# Side-chain changes in a minibinder for a phosphodiesterase

The target is a glycerophosphodiester phosphodiesterase family protein from Gammaproteobacteria.

Target sequence: MNKILNALCLLATAGAWAAPQLIAHRGGTGDAPENTLPAIKLALENNAEAIWVTVQLSRDGVPVLYRSSDLSALTNSEGKVSSLTAAELAKVDAGWKWGDDSHPWRGKQATIPTLQSVLQQWPHTFFYI

Starting minibinder: QFPPVLLLVYSDREDTWRIYLITDDGPRLLARLPTLADARREFARLAREYGYTPATAPDGRPVWRHQIPRIRIETFDQ

A model of the two together, with the target as the first chain:
């Protein structure tokens, strides 16, 4: 059976289905930084039936995954997502502040991904935005 | 490859609402609208054209759900 991706809205985004679902919020959490490829991968390995992600626009108008209003909230960078290009955001470490004092995700390539790349990697996974 | 995804997103740099079609070749900008009300109206028009239907998320929020594959209609609440 083929599965489908949903249409999405930044301000009023929500998801609904006819049957109960196990949904991973913020692009998956628990053991990896939110809204990153590792977090989505782990959520799916833990049997999430859908993944809730948050999308913003880069400076060059590319949809990327990041929730907070400022990059300093979770990353080794500062300012708005819209102040950097998608290529620059791909180098930003979204695992920088994750975890306790050990920071196990620093330098592990848990960067800010484009929505396109997420959809390409998991073409049959259902995403809420 | 993945089915095309219709995205409505706010551009804080322009103070406008953008509608994209996300494809394997990248995002394709379909529209810019000055207000959320205009953007929601245009999004609804495009969503119907691309085979999306209104639905309700498990948390009660309204959403648009795509039925794929178009050759064979399945639910995607799995």
């Amino acid at each position: 059976m083929n599965k489908i991706l949903n249409a999405l809205c930044l301000l009023a985004t929500a998801g609904a289905w006819a049957a109960p679902q196990l949904i991973a919020h913020r692009g998956g959490t628990g053991d990896a930084p939110e809204n990153t490829l590792p977090a989505i991968k782990l959520a799916l390995e833990n049997n999430a039936e859908a993944i809730w992600v948050t999308v913003q626009l880069s400076r060059d108008g590319v949809p990327v995954l990041y929730r907070s209003s400022d990059l300093s909230a979770l990353t080794n960078s500062e300012g708005k997502v819209s102040s950097l290009t998608a290529a620059e955001l791909a180098k930003v470490d979204a695992g920088w502040k994750w975890g306790d004092d050990s920071h196990p995700w620093r330098g592990k390539q848990a960067t800010i991904p484009t929505l396109q790349s997420v959809l390409q990697q998991w073409p049959h996974t259902f995403f809420y935005i | 490859q993945f089915p095309p995804v219709l995205l409505l997103v706010y551009s804080d740099r322009e103070d406008t609402w953008r509608i994209y079609l996300i494809t394997d070749d990248g995002p394709r900008l379909l529209a810019r609208l000055p207000t959320l009300a205009d953007a929601r109206r245009e999004f609804a028009r495009l969503a119907r054209e691309y085979g999306y239907t209104p639905a309700t998320a498990p948390d009660g929020r309204p959403v648009w759900r795509h039925q794929i594959p178009r050759i064979r209609i399945e639910t995607f609440d799995q």

All structures, and all judgments of whether a change helps, harms or preserves binding, are computed rather than measured.

## The binder's helix and last strand

Round 1 makes the swap L36Q in the binder's helix, where the leucine has no lasting contact with the target. By the model, the variant is more likely to bind, and it becomes the incumbent. Q36 stays out of the interface too, but the binder repositions and its R13 loses a hydrogen bond to the backbone of target S82. The contacts do not explain the gain.

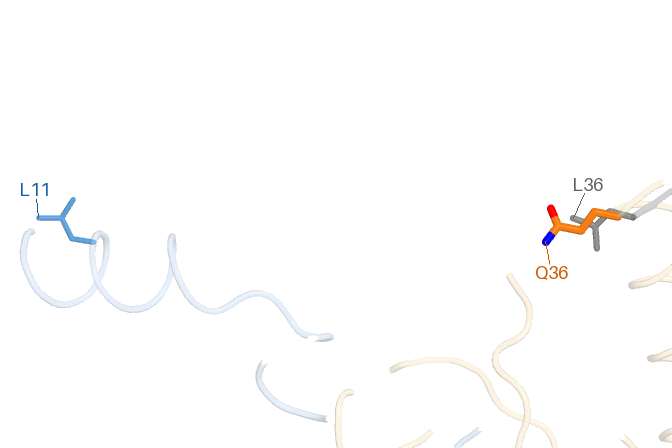
L36Q is shown with target L11, with the old side chain gray, the new one orange and the target's residues blue. Only one of the repeated predictions is pictured each time, with dashes for its possible hydrogen bonds; only those that persist from model to model count as bonds in the text.

Round 2 tries I71W in the binder's last strand, replacing an isoleucine that rests against target P123. The model rates binding more likely, so the swap is kept. The tryptophan finds no stable partner, while the binder settles differently and its Q1 reaches P123. Any benefit may therefore be indirect.

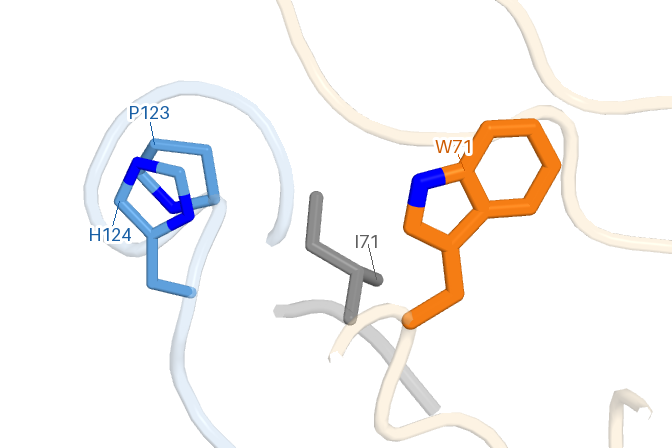
I71W is shown with target P123 and H124.

## Around the target's C-terminal strand

Round 3 combines Y20I, P27N, T75L and F76I. Binder Y20 lies against target L57 and P63 and hydrogen-bonds to the G61 backbone, while binder P27 also meets P63. Binder T75 grazes target I129, and F76 contacts target W52 and I129, pairing with the latter's backbone.

The predicted chance of binding is about the same, and the incumbent stays. I20 retains only P63, and N27 and L75 make faint contacts. I76 preserves the phenylalanine's interactions and adds target Y128, suggesting that another hydrophobic side chain can serve here, although gains and losses may cancel.

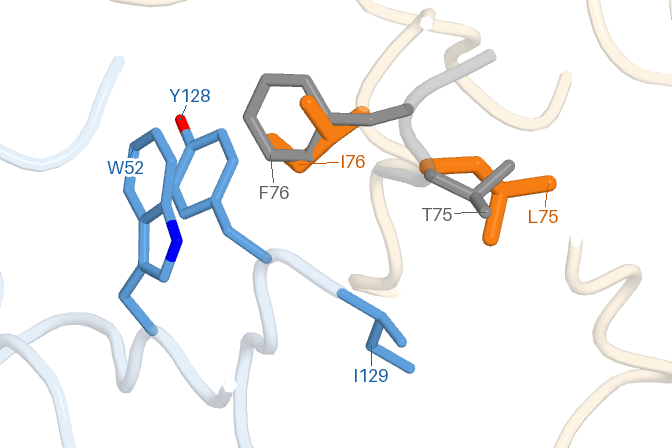
F76I and T75L are shown with target W52, Y128 and I129.

Round 4 brings R70D, W71R, E74D and T75V. Binder R70 and W71 have no persistent partners, and T75 only brushes target I129. Binder E74 lies against target F126 and Y128 and pairs with the I129 backbone.

This variant is more likely to bind, by the model, and takes over as incumbent. D70 now hydrogen-bonds through its backbone to target H124, and R71 leans against that histidine. D74 keeps the old contacts and adds backbone pairing with target F127, while V75 remains peripheral. More extensive pairing between the two strands plausibly helps, but no single swap can be credited.

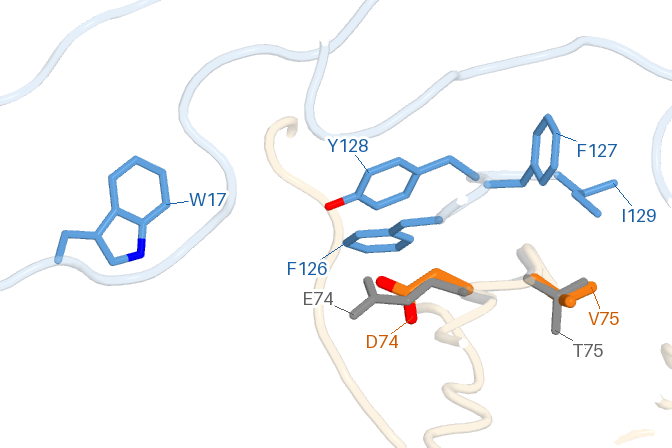
E74D and T75V are shown with target W17, F126, F127, Y128 and I129.

Round 5 tests L7H, D70G, I73A and F76Y. Binder L7, in the first strand, sits among target V55, P63 and L115. Binder D70 bonds to target H124, I73 contacts target F127, and F76 holds target W52 and I129.

Binding becomes far less likely in the model, and the set is discarded. H7 keeps V55 and reaches I129 but loses P63 and L115, while G70 and A73 hardly reach the target. Y76 keeps its partners and adds Y128 and a hydrogen bond to W52. A polar ring in a greasy patch and a shortened side chain at 73 are plausible costs, though their effects cannot be separated.

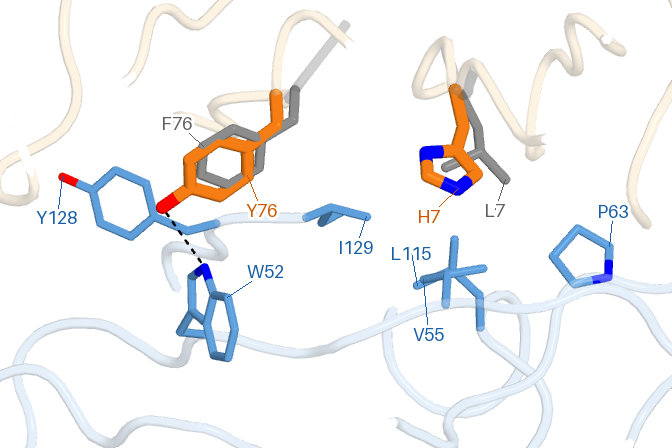
F76Y and L7H are shown with target W52, V55, P63, L115, Y128 and I129.

Round 6 makes F76H alone, at the binder loop position that meets target W52 and I129. The model finds this variant less likely to bind, so F76 stays. Histidine holds neither partner, and the backbone pairing with I129 disappears. The binder also moves, and its D70 and R71 release target H124. The smaller, more polar ring probably anchors this end of the strand poorly.

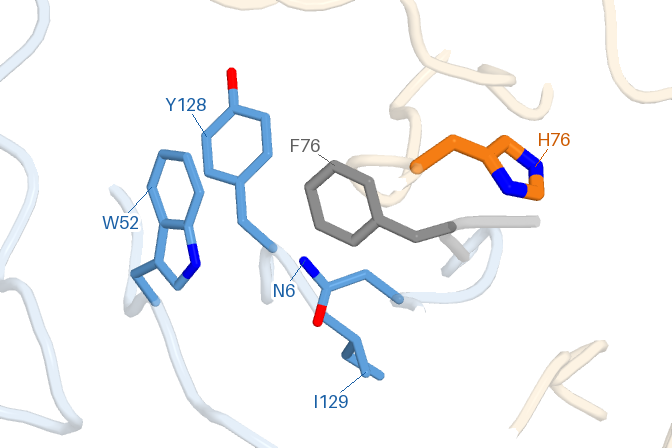
F76H is shown with target N6, W52, Y128 and I129.

Round 7 joins Q1E, L7I, P27V and R71M. Binder Q1 skims target P123, L7 contacts target V55, P63 and L115, P27 meets target P63, and R71 lies against target H124.

The predicted likelihood of binding falls, and none of these is kept. E1 remains marginal, I7 loses V55, V27 adds target Q116, and M71 trades H124 for P123. The binder's 57–59 segment also gives up contacts with target W52 and Y128. Which change matters is unresolved.

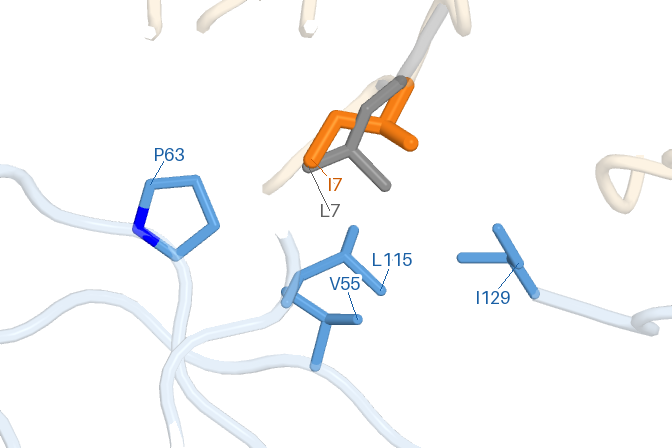
L7I is shown with target V55, P63, L115 and I129.

## Binder loops and the target's polar and aromatic patches

Round 8 tries D12E, lengthening a binder loop residue that forms a salt bridge with target K80 and a hydrogen bond with target S82. By the model, binding is about as likely as before, and the incumbent stands. E12 makes only glancing contact with either residue, so these polar links appear to contribute little.

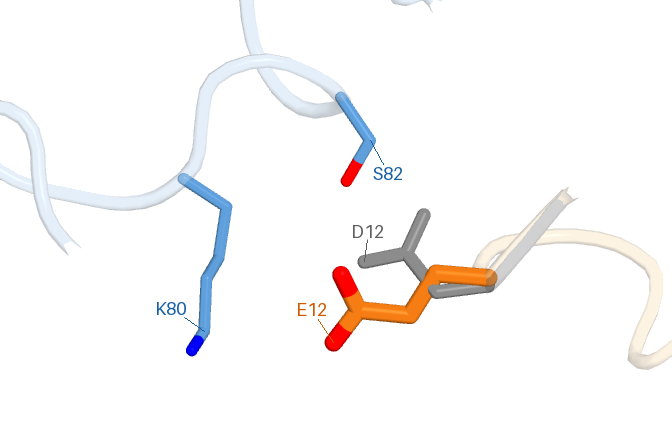
D12E is shown with target K80 and S82.

Round 9 introduces D12Q, T23I, P58I and D74I. Binder D12 engages target K80 and S82, and T23 grazes target Q116. Binder P58 nestles against target I23, W52 and Y128, while D74 contacts target F126 and Y128 and pairs with the backbones of F127 and I129.

The result is far less likely to bind, by the model, and is dropped. The binder shifts, with I58 and I74 left almost out of contact and the backbone bonds at 74 gone. Q12 keeps only its bond to S82, and the new isoleucine at 23 stays peripheral. Since losing the salt bridge was tolerated in round 8, positions 58 and 74 are the stronger suspects.

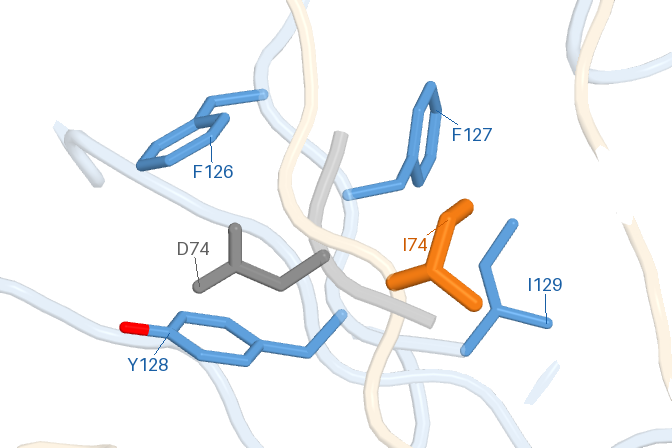
D74I is shown with target F126, F127, Y128 and I129.

Round 10 makes D24P in a binder loop whose backbone hydrogen-bonds to target Q116 and Q120. The model sees essentially no change in the chance of binding, and D24 is retained. Proline keeps the bond to Q116 but not to Q120, and binder L7 loses target V55 and L115. These contacts seem to allow some slack.

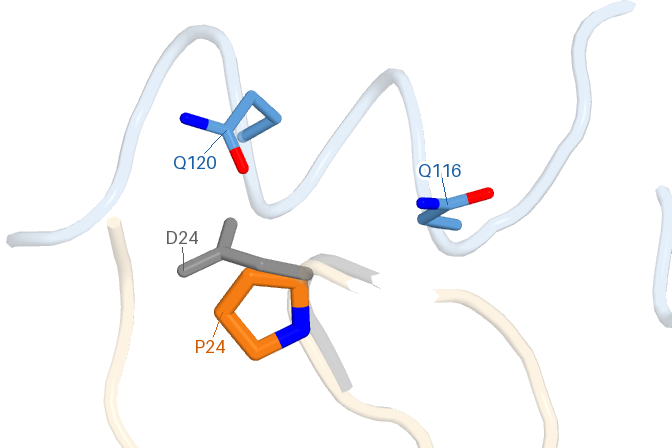
D24P is shown with target Q116 and Q120.

Round 11 tests A57F, at a binder strand position that touches target Y128. This design is less likely to bind, according to the model, and is set aside. F57 reaches target I23 and W52 as well as Y128, but binder P58 loses W52 and Y128, and binder D59 loses W52. The large ring probably displaces its neighbors, so its extra contacts come at a price.

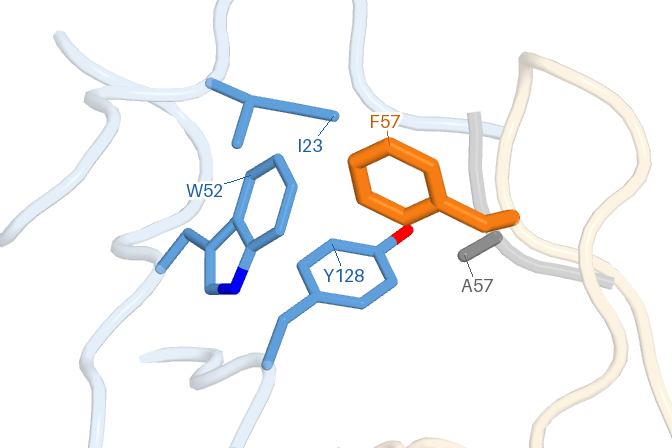
A57F is shown with target I23, W52 and Y128, with the old binder laid onto the new pose.

## The binder's first strand and the interface rim

Round 12 makes Y10F, where the binder's tyrosine only brushes target L57. The modelled prospect of binding holds steady, and the incumbent remains. F10 is just as marginal, which suggests that the hydroxyl does little for this interface.

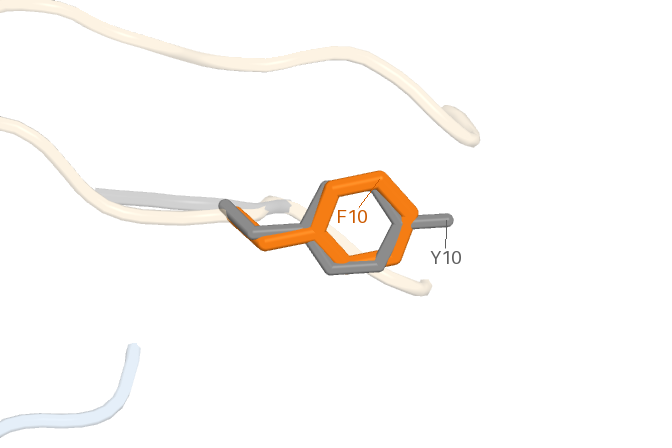
Y10F is shown with no target residue close enough to be drawn.

Round 13 combines Q1W, L7I, D25H and D70Y. Binder Q1 and D25 lightly touch target P123 and Q116, respectively. Binder L7 contacts target V55, P63 and L115, and the D70 backbone bonds to target H124.

By the model, the variant is about equally likely to bind, and it is not adopted. W1 and H25 stay at the fringe, while Y70 keeps the backbone bond and also lies against H124. I7 again loses V55, and the binder's 57–59 segment sheds the same contacts as in round 7. Those losses alone are thus unlikely to explain that earlier decline.

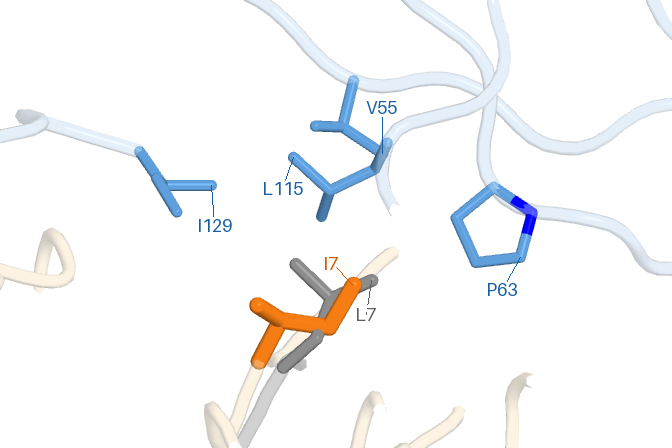
L7I is shown with target V55, P63, L115 and I129.

Round 14 brings V9A, Y10D, D24S and R71K. Binder V9 contacts target Q56 and L57, and Y10 grazes the same leucine. The binder's D24 backbone bonds to target Q116 and Q120, and R71 rests on target H124.

The model judges binding less likely, so the incumbent is unchanged. A9 loses Q56, D10 stays marginal, and S24 preserves the backbone bonds. K71 keeps H124 and adds packing and a hydrogen bond with target P123, but binder D70 loses its bond to H124. Reduced packing at 9 or the new charge at 10 could contribute, though neither is tested alone.

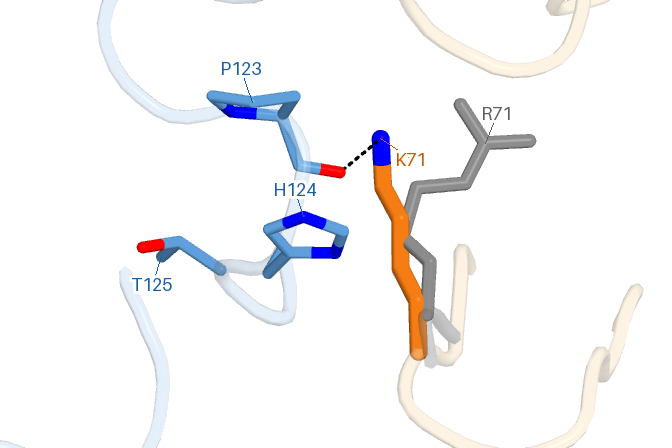
R71K is shown with target P123, H124 and T125.

Round 15 tries V5I, in the binder's first strand against target L119. Binding is neither more nor less likely in the model, and V5 stays. I5 meets the same leucine, while binder L7 loses target V55 and L115. The extra carbon appears to fit without adding anything useful.

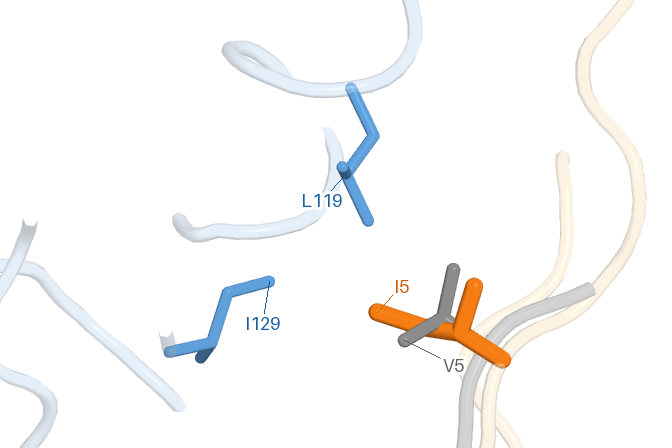
V5I is shown with target L119 and I129.

Round 16 makes D59K, reversing the charge of a binder loop residue beside target W52. The predicted likelihood of binding is much the same, and the swap is not kept. K59 leaves the interface and binder P58 loses W52, but binder R61 moves against that tryptophan, perhaps compensating.

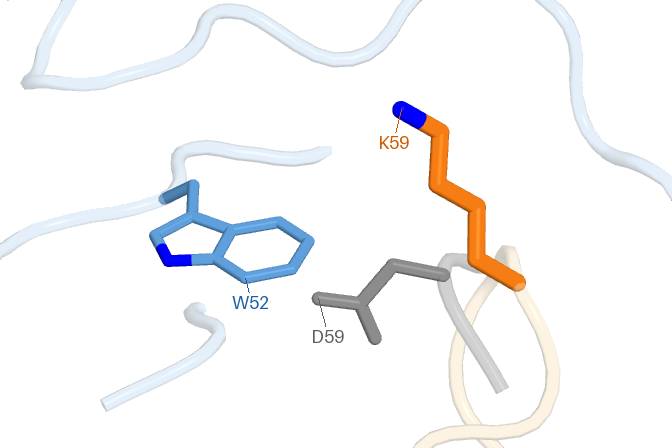
D59K is shown with target W52.

## What this target wants

The best design is the incumbent from round 4, carrying L36Q, R70D, I71R (by way of tryptophan), E74D and T75V. By the model, it is far more likely to bind than the start, and its interface is confidently predicted.

Final sequence: QFPPVLLLVYSDREDTWRIYLITDDGPRLLARLPTQADARREFARLAREYGYTPATAPDGRPVWRHQIPDRRIDVFDQ

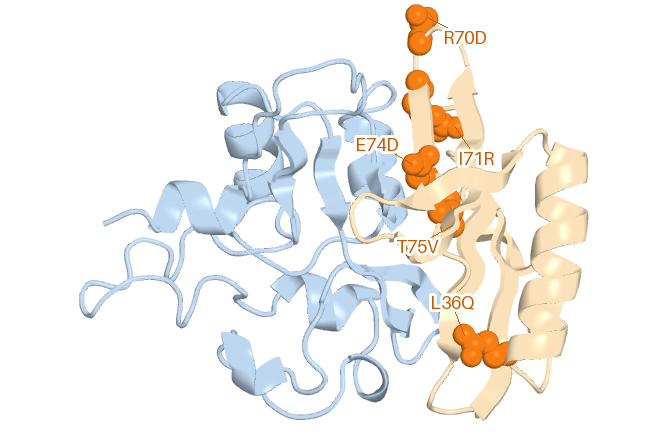
The whole final complex is shown with the target pale blue, the binder pale orange, and side chains that differ from the start as orange spheres.

The predictions favor a binder strand that pairs with the target's C-terminal strand, with the backbones of binder R72, D74 and F76 bonding to target F127 and I129. Next to this pairing, binder D70 and R71 engage target H124, and I73 covers target F127. Binder position 76 appears to need a sizeable hydrophobic side chain against target W52 and I129. On the neighboring patch, the predictions favor a small residue at binder 57, leaving P58 room to meet target I23, W52 and Y128.

Hydrophobic binder residues V5, L7, V9, Y20 and I22 cover the target surface around L57, P63, L115 and L119, with some freedom in exact shape. Binder positions 10, 12, 24 and 59 each tolerate the single swap tried.

The clearest things to avoid, by the model, are histidine at binder 76 and a bulky ring at binder 57. Histidine at binder 7, alanine at 73, and isoleucine at 58 or 74 are also suspect, but that evidence comes only from combined swaps.